# Designing a minibinder against a cyclic nucleotide-binding domain

How can a small protein hold a surface where hydrocarbon, charged groups and bare backbone lie side by side? Nonpolar patches need closely fitting cover, while polar groups that lose their water need new partners. This is the problem posed by a largely helical site on a cyclic nucleotide-binding domain-containing protein from unclassified Elusimicrobiota. Every structure here is computed, and every effect comes from comparing modelled interfaces, not from measurement.

Target sequence: MVYDKTPDELSWLLNFFMKVDMFSALSPEELYEVVRHIRKTNYRKDDRIVEQGTAGDSFFIISKGTAKAILKKDHKTVELGVLGPDQFFGEMALILDQPRSATVMAAEDLECFVLLKTDFQLLVSKNPVFAKIVQTASKERSSKINKKN

Starting design, a 94-residue minibinder: LLARLRRYATTPRERRHFDEFEALHAELVAVAASPDATDDEEEELIRRAAESFSKIPAELGPRAFSPEDLAAEFLRVLRAGLTPEEREERRRRQ

Predicted complex (target, then binder):
Amino acid sequence: MVYDKTPDELSWLLNFFMKVDMFSALSPEELYEVVRHIRKTNYRKDDRIVEQGTAGDSFFIISKGTAKAILKKDHKTVELGVLGPDQFFGEMALILDQPRSATVMAAEDLECFVLLKTDFQLLVSKNPVFAKIVQTASKERSSKINKKN
Amino acid sequence: LLARLRRYATTPRERRHFDEFEALHAELVAVAASPDATDDEEEELIRRAAESFSKIPAELGPRAFSPEDLAAEFLRVLRAGLTPEEREERRRRQ
């Protein structure tokens, strides 16, 4: 029993942690800290979860529904891709301490697990292997965004 | 961790709920180590085990387990099973 997590939430999160390579570097204790601090949040279609150019305040994991990433550049709107269950976003702004590089908008009703910046950055600061894995993933995503330009 | 919880389950109802949890925990251990199981089966067992645990009275739970103990136990079981490479291979076959 996790006091603020339902059985469905706990099972989904633990299965997610076993699927995603990024979290393999975290100890069981560190993963529990994620479970304790992460919160389920619902968004309605067309909600902007993160907005390009704003400061990053959270990391997001999609559990249900889909979102789309949009880049506004040179007065044009470019769709960067669709994000669905088991995918995450928002990490680049937190790792690089830079404004959001794209807007992420709910394409349908969306359910996310949300981890606040301070909790995410604490994990990065305490675990160098995790920090390196996250940085590598962020550089790869950033490289793909630059190619589409 | 299971032995500690069993010690505190004193009524027939509490013992029945604990026996159910213990059986699901044993299934999870087997599934987490099985190359033939699916991720969906594993997730469902975690859900059922967590639900079964929630039926044990709250006063027993905090004294026997913290929320940290339950999540950590499930993570320990999952990581003691297949390696990351074996898990990826299991997913590919599904």

At the start, the binder's helix 3 lies along target Pro7, Asp8, Ser11, Leu14 and Asn15. Helix 4 covers target Leu10, Leu14, Met18, Pro28, Leu31 and Tyr32 and reaches an adjoining loop, while helix 5 touches Met18. Each trial makes substitutions in the best binder so far, called the reference, and is compared with it.

## Helices 3 and 4 and the target's loop

Trial 1 combines p.Asp39Ser and p.Arg79Tyr. The bottom line is much poorer predicted binding. Binder Asp39, in helix 3, only grazes target Asn15 and Lys19, whereas Arg79, in helix 4, rests on target Met18 and hydrogen-bonds to the backbone of Phe23 and Leu26. The variant has no reliable pose. A rigid tyrosine may be unable to serve backbone carbonyls as a flexible cation can, though either substitution could contribute.

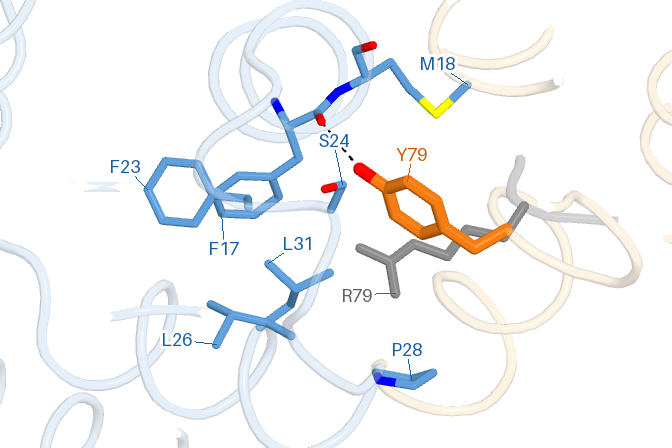
Position 79 in p.Arg79Tyr, near target Met18, Phe23 and Leu26, with the old side chain gray, the new one orange and target residues blue. Only one of the repeated predictions is pictured each time, with dashes for its possible hydrogen bonds; a bond that most other predictions lack is treated as absent in the text.

Trial 2 makes p.Ile46Gln, p.Phe53Met and p.Arg79Val. Modelled binding after these substitutions is far weaker. In helix 3, Ile46 sits against target Ser11 and Leu14, and Phe53 just brushes target Met1. No convincing complex emerges, but chemistry suggests two costs: glutamine brings a polar group to a nonpolar contact, and valine has no side-chain donor for the loop.

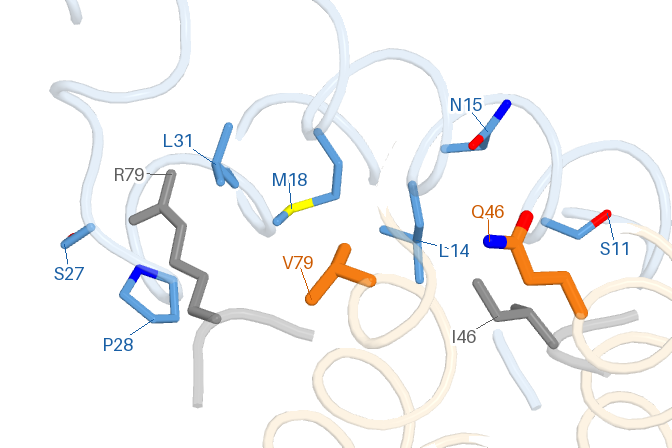
The p.Arg79Val and p.Ile46Gln variant laid onto the reference pose, with target Ser11, Leu14, Met18 and Pro28.

Trial 3 pairs p.Ala72Ile with p.Arg79Lys. Here the substitutions raise predicted binding greatly. Ala72, in helix 4, has no lasting contact, but isoleucine reaches target Glu29 and Tyr32. Lys79 keeps target Met18, adds Pro28 and hydrogen-bonds to the backbone of Ser24 and Leu26 instead of Phe23 and Leu26. Elsewhere, binder Arg76 gains a salt bridge to target Glu29, Leu75 meets Tyr32 and Leu78 meets Leu14. Helix 4 seems to seat more fully, though the credit cannot be divided. Both substitutions enter the reference.

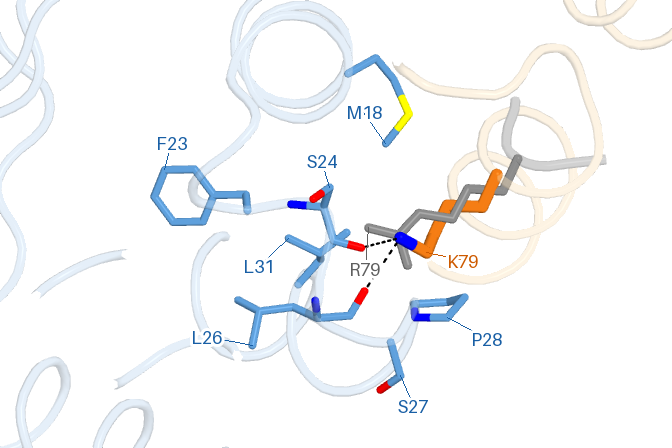
Position 79 in p.Arg79Lys, beside target Met18, Ser24, Leu26 and Pro28.

## The faces of helices 3 and 4

Trial 4 introduces p.Glu51Arg, p.Glu68Tyr and p.Leu78Phe. One would expect this variant to bind far more weakly than the reference. Glu51, in helix 3, lies on target Pro7. In helix 4, Glu68 lies on target Tyr32 and Leu78 on Leu14 and Met18. The variant cannot be placed with confidence. Two new rings may crowd helix 4, but the charge reversal at 51 is also a candidate.

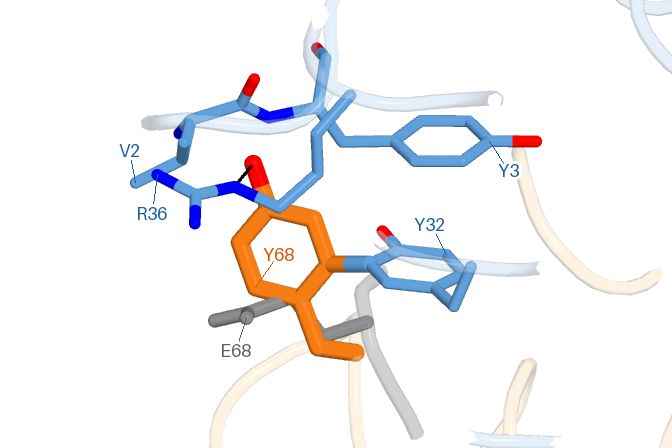
Position 68 in p.Glu68Tyr, near target Val2, Tyr3, Tyr32 and Arg36.

Trial 5 puts p.Ile46Met, p.Phe74Lys and p.Leu75Ile in the binder, likely making it much poorer than the reference. All three original residues touch target Leu14. In helix 4, Phe74 also covers target Leu10, and Leu75 reaches Pro28, Leu31 and Tyr32. With no dependable pose, we can only infer that a charge beside this nonpolar patch, or the reshaping of its cover, is costly.

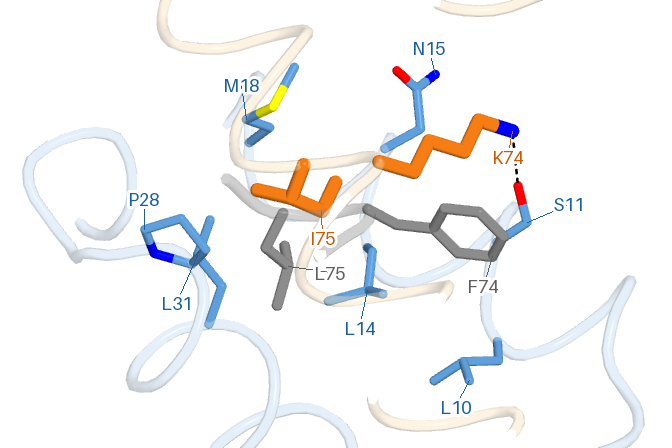
The substitutions p.Leu75Ile and p.Phe74Lys, with target Leu10, Leu14, Pro28 and Leu31.

Trial 6 brings p.Ala50Gln, p.Phe74Gln and p.Ala80Ser. The bottom line is improved predicted binding. In helix 3, Gln50 extends alanine's contact with target Pro7 to Leu10. Gln74 gives up Leu10 and only skims Leu14, while position 80 stays clear of the target. Binder Glu68 gains a salt bridge to target Arg36, and Ile72 reaches Pro28. In exchange, binder Pro67 leaves target Tyr3, Leu75 leaves Tyr32 and Lys79 loses its bond to Ser24.

Gln50 may take over some of the covering done by the ring at 74, which is evidently dispensable in this combination. All three substitutions are carried forward.

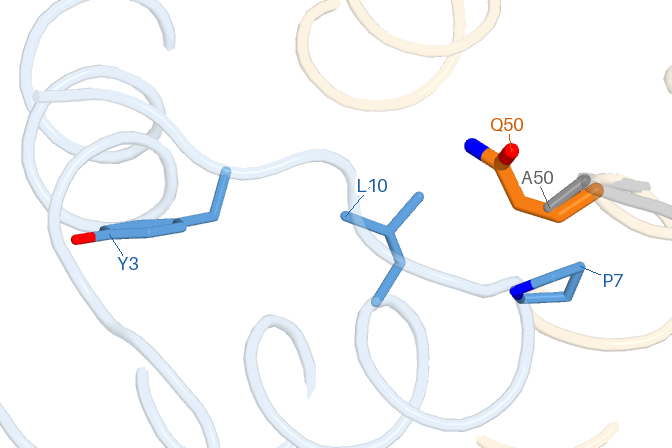
Position 50 in p.Ala50Gln, beside target Tyr3, Pro7 and Leu10.

## Around the target's Leu14 helix

Trial 7 joins p.Glu43Ala and p.Leu75Val. Computed binding afterwards is much weaker. Glu43, in helix 3, lies against target Ser11, Trp12 and Asn15 and hydrogen-bonds to Asn15, while alanine offers only a backbone hydrogen bond to Ser11. Val75 retains leucine's partners, target Leu14, Pro28 and Leu31, perhaps more loosely. Binder Ala71 gains target Leu10 and Lys79 regains Ser24, but the Asp39 contact with target Lys19 and the Glu68 salt bridge disappear. Shortening both side chains plausibly loosens the fit.

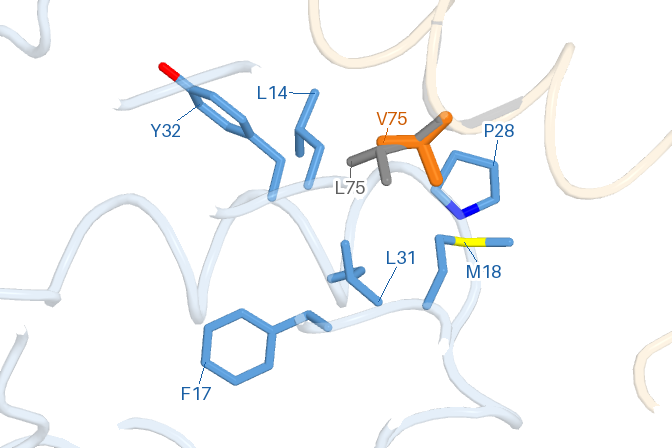
Position 75 in p.Leu75Val, among target Leu14, Pro28, Leu31 and Tyr32.

Trial 8 makes p.Ile46Leu, p.Gln50Glu and p.Leu78Phe. Here the substitutions sharply lower predicted binding. The reference residues cover target Ser11 and Leu14, Pro7 and Leu10, and Met18, respectively, and the variant finds no trustworthy pose. Conservative swaps can still matter: leucine moves a branch point, and glutamate puts a charge on a nonpolar contact. Phe78 also appears in trial 4, so its bulk is another suspect.

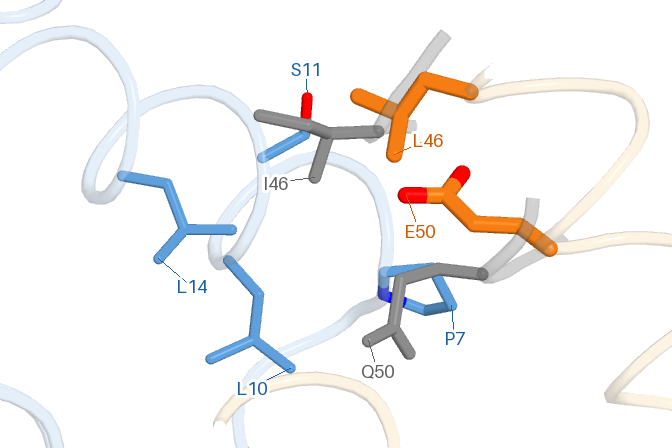
The substitutions p.Ile46Leu and p.Gln50Glu, with target Pro7, Leu10, Ser11 and Leu14.

Trial 9 combines p.Leu75Tyr and p.Arg91Asn. We would expect the variant to hold the target much more weakly than the reference does. Tyr75 keeps target Leu14 and Leu31 but trades Pro28 for Phe17 and Met18. In helix 5, Arg91 hydrogen-bonds to the target's Met18 backbone and rests on Lys19, whereas asparagine makes no stable contact. The pose shifts, giving binder residues 68, 72 and 74 new contacts but pulling Glu43 off target Ser11 and Trp12, and Asp39 off Lys19. The larger ring may be levering the binder aside.

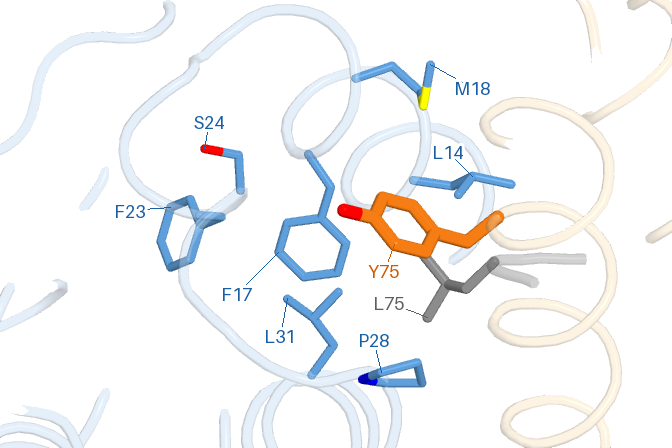
Position 75 in p.Leu75Tyr, among target Leu14, Phe17, Met18 and Leu31.

Trial 10, with p.Asp39Thr and p.Gln50Tyr, likely gives a far poorer binder than the reference. Thr39 only grazes the target's Lys19, against which aspartate rests. Tyr50 touches target Pro7 and Leu10 just as glutamine does, and binder Lys79 recovers its bond to Ser24. Losing an acid near a lysine may matter, but these modest changes do not explain so large a drop.

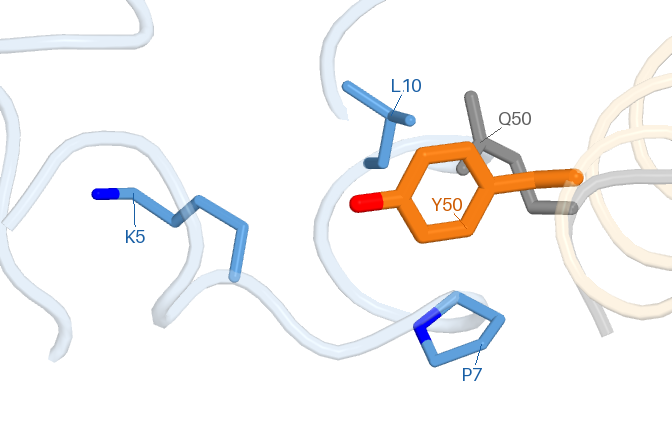
Position 50 in p.Gln50Tyr, near target Lys5, Pro7 and Leu10.

## The polar rim

Trial 11 pairs p.Glu43Gln with p.Arg76Tyr. The bottom line is far poorer modelled binding. Besides Glu43's hydrogen bond to target Asn15, the reference has Arg76, in helix 4, lying on target Pro28 and pairing with Glu29. The variant's placement is uncertain. Glutamine could still hydrogen-bond, but tyrosine cannot form a salt bridge, and either lost charge may count.

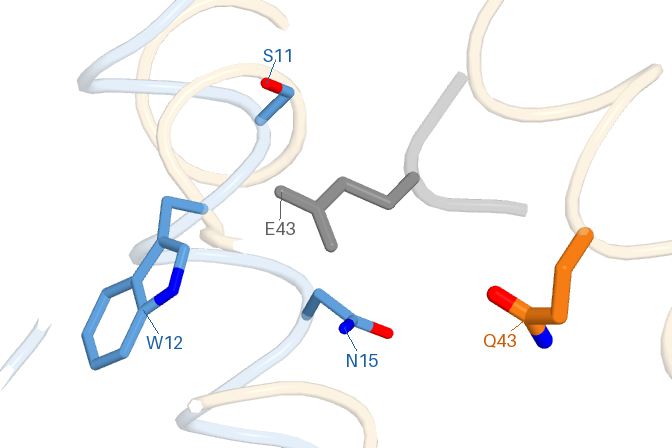
The p.Glu43Gln variant laid onto the reference pose, with target Ser11, Trp12 and Asn15.

Trial 12 introduces p.Asp39Val, p.Ile46Leu and p.Glu68Tyr. Predicted binding after them is much weaker. No credible pose remains to show what becomes of the contacts with target Lys19, Ser11, Leu14 and Tyr32. Tyrosine at 68 cannot keep the salt bridge to target Arg36, but Tyr68 also features in trial 4, before that bridge exists, so shape may matter as well as charge.

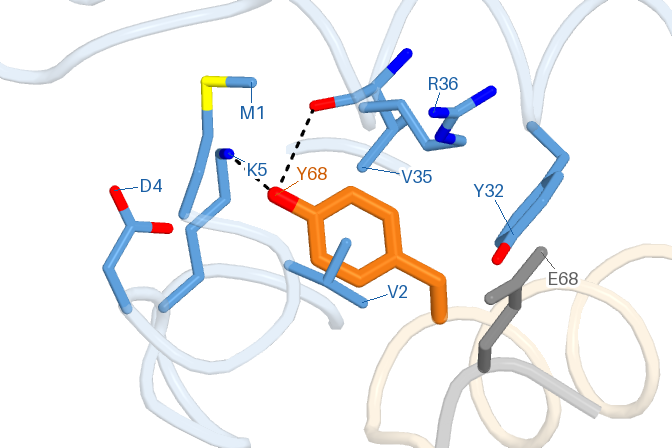
Position 68 in p.Glu68Tyr, with target Val2, Tyr32, Val35 and Arg36.

Trial 13 makes p.Ile72Ala and p.Arg76Glu. Here the pair lowers computed binding steeply. Ile72 spans target Pro28, Glu29 and Tyr32, next to the Arg76 salt bridge, and the variant has no well-defined pose. Alanine presumably leaves that surface uncovered, while glutamate would turn attraction to target Glu29 into repulsion.

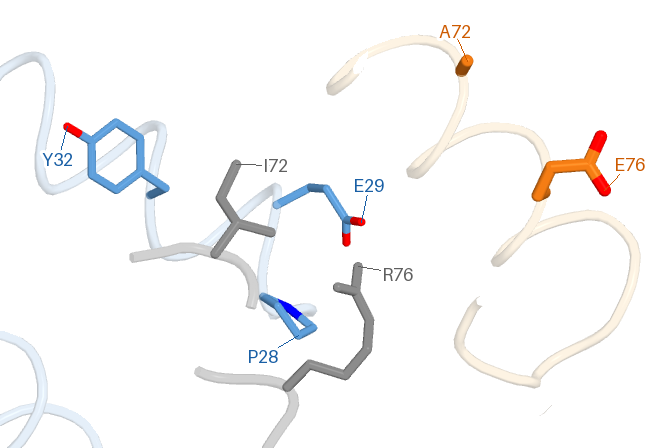
The p.Ile72Ala and p.Arg76Glu variant laid onto the reference pose, with target Pro28, Glu29 and Tyr32.

## Across helices 3, 4 and 5

Trial 14 combines p.Glu43His, p.Ile46Thr and p.Ala71Leu. One would expect much looser binding than with the reference. Yet His43 keeps glutamate's contacts and adds a backbone hydrogen bond to target Ser11, Thr46 keeps Ser11 and Leu14, and Leu71, in helix 4, extends from Tyr32 to Val2, Leu14 and Val35. Although the contacts lost in trial 6 return, binder Asp39 leaves target Lys19, Ile72 leaves Pro28 and the Glu68 salt bridge breaks. The contacts explain the result poorly, and show that touching more need not mean fitting better.

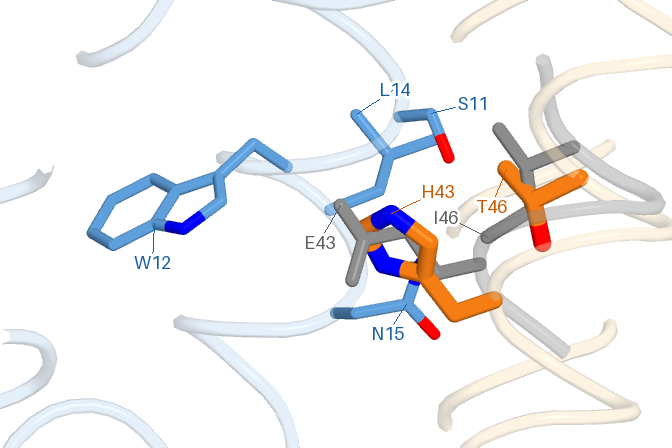
The substitutions p.Glu43His and p.Ile46Thr, beside target Ser11, Trp12, Leu14 and Asn15.

Trial 15 places p.Glu43Gly, p.Glu68Asp and p.Arg91Lys in the binder, which is likely much poorer for them. Gly43 scarcely reaches target Asn15. Asp68 rests on and hydrogen-bonds to target Tyr32 but loses Arg36, and Lys91 holds neither Met18 nor Lys19. Positions 68 and 91 keep their charges, which suggests that reach and geometry matter too. Glycine may also destabilize helix 3.

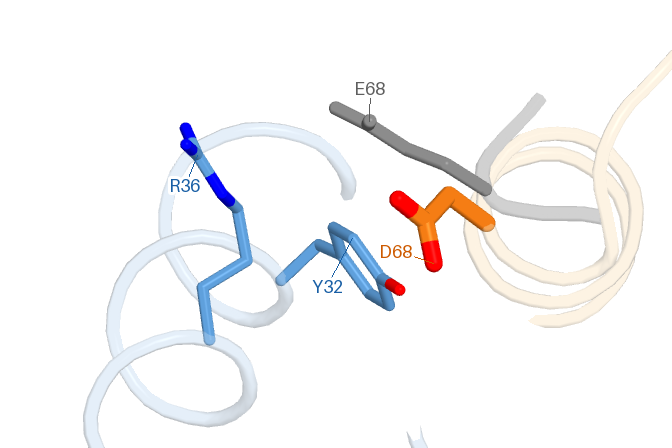
Position 68 in p.Glu68Asp, near target Tyr32 and Arg36.

Trial 16 joins p.Glu51Asn and p.Leu75Tyr. The bottom line is much poorer predicted binding. Binder Glu51 touches target Pro7 and sits close to the like charge of Asp8, so a neutral residue might seem helpful. The variant has no reliable pose, however. As in trial 9, tyrosine may be too bulky for the space among target Leu14, Pro28 and Leu31, masking any benefit.

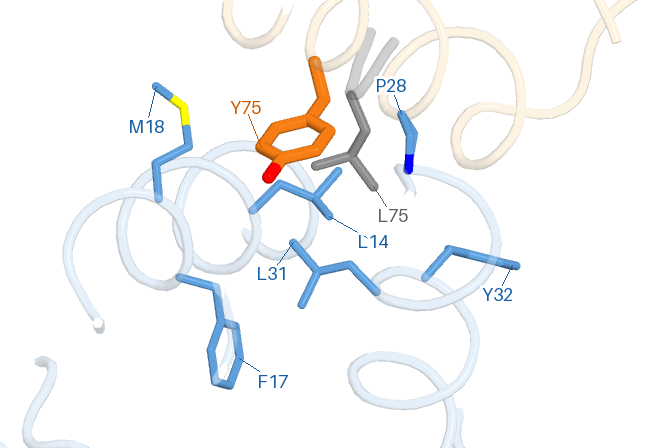
Position 75 in p.Leu75Tyr, with target Leu14, Phe17, Pro28 and Leu31.

Trial 17 pairs p.Lys79Val with p.Arg91Tyr. Modelled binding afterwards is far weaker. Both original residues donate hydrogen bonds to the target's backbone, Lys79 at Leu26 and Arg91 at Met18, and without them no convincing complex forms. Valine cannot donate through its side chain, and tyrosine probably lacks the flexibility to stand in for arginine.

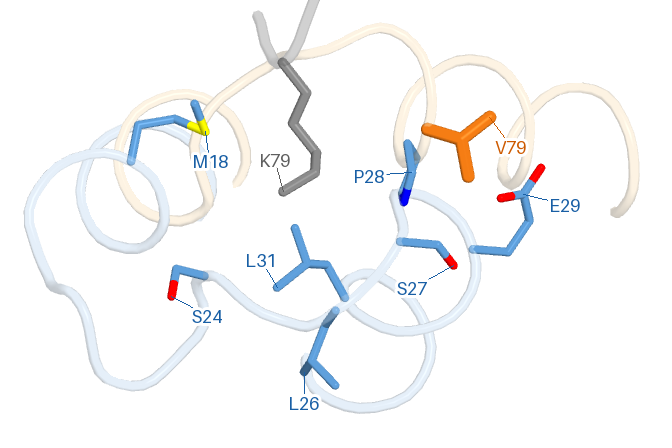
The p.Lys79Val variant laid onto the reference pose, with target Met18, Ser24, Leu26 and Pro28.

## The whole interface

The best design is the reference from trial 6, carrying p.Ala50Gln, p.Ala72Ile, p.Phe74Gln, p.Arg79Lys and p.Ala80Ser. Its interface is confidently modelled, and it is predicted to bind far better than the start.

Final design: LLARLRRYATTPRERRHFDEFEALHAELVAVAASPDATDDEEEELIRRAQESFSKIPAELGPRAFSPEDLAIEQLRVLKSGLTPEEREERRRRQ

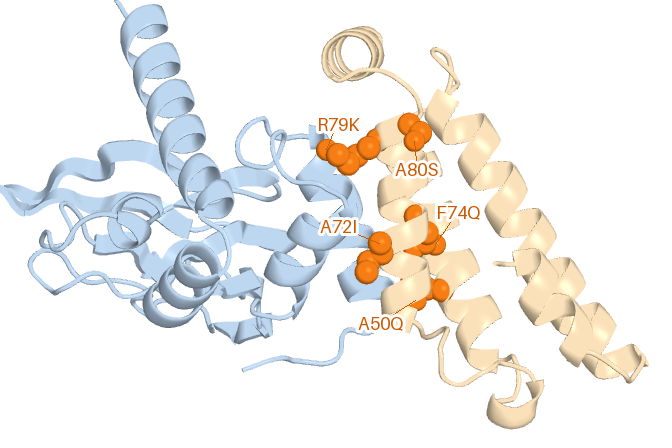
The whole final complex, with the target pale blue, the binder pale orange and the side chains that differ from the start as orange spheres.

Since no substitution is tested alone, the preferences of individual positions remain inferences. The predictions favor closely fitted aliphatic residues at the center: binder Ile46 and Leu75 on target Leu14, Leu78 on Met18, and Ile72 across Pro28, Glu29 and Tyr32. A neutral Gln50 suits target Pro7 and Leu10, and with it position 74 needs no ring.

Around this center, they favor long charged side chains that reach their partners: binder Glu43 to target Asn15, Arg47 to Asp8, Glu68 to Arg36 and Arg76 to Glu29, with the shorter Asp39 beside Lys19. The target's exposed backbone is best served by flexible cations, Lys79 at Leu26 and Arg91 at Met18.

The predictions argue against new aromatic rings at binder positions 50, 68, 75, 76, 78, 79 and 91, against reshaping Ile46 or Leu75, and against shortening, neutralizing or reversing the charged side chains that have partners on the target.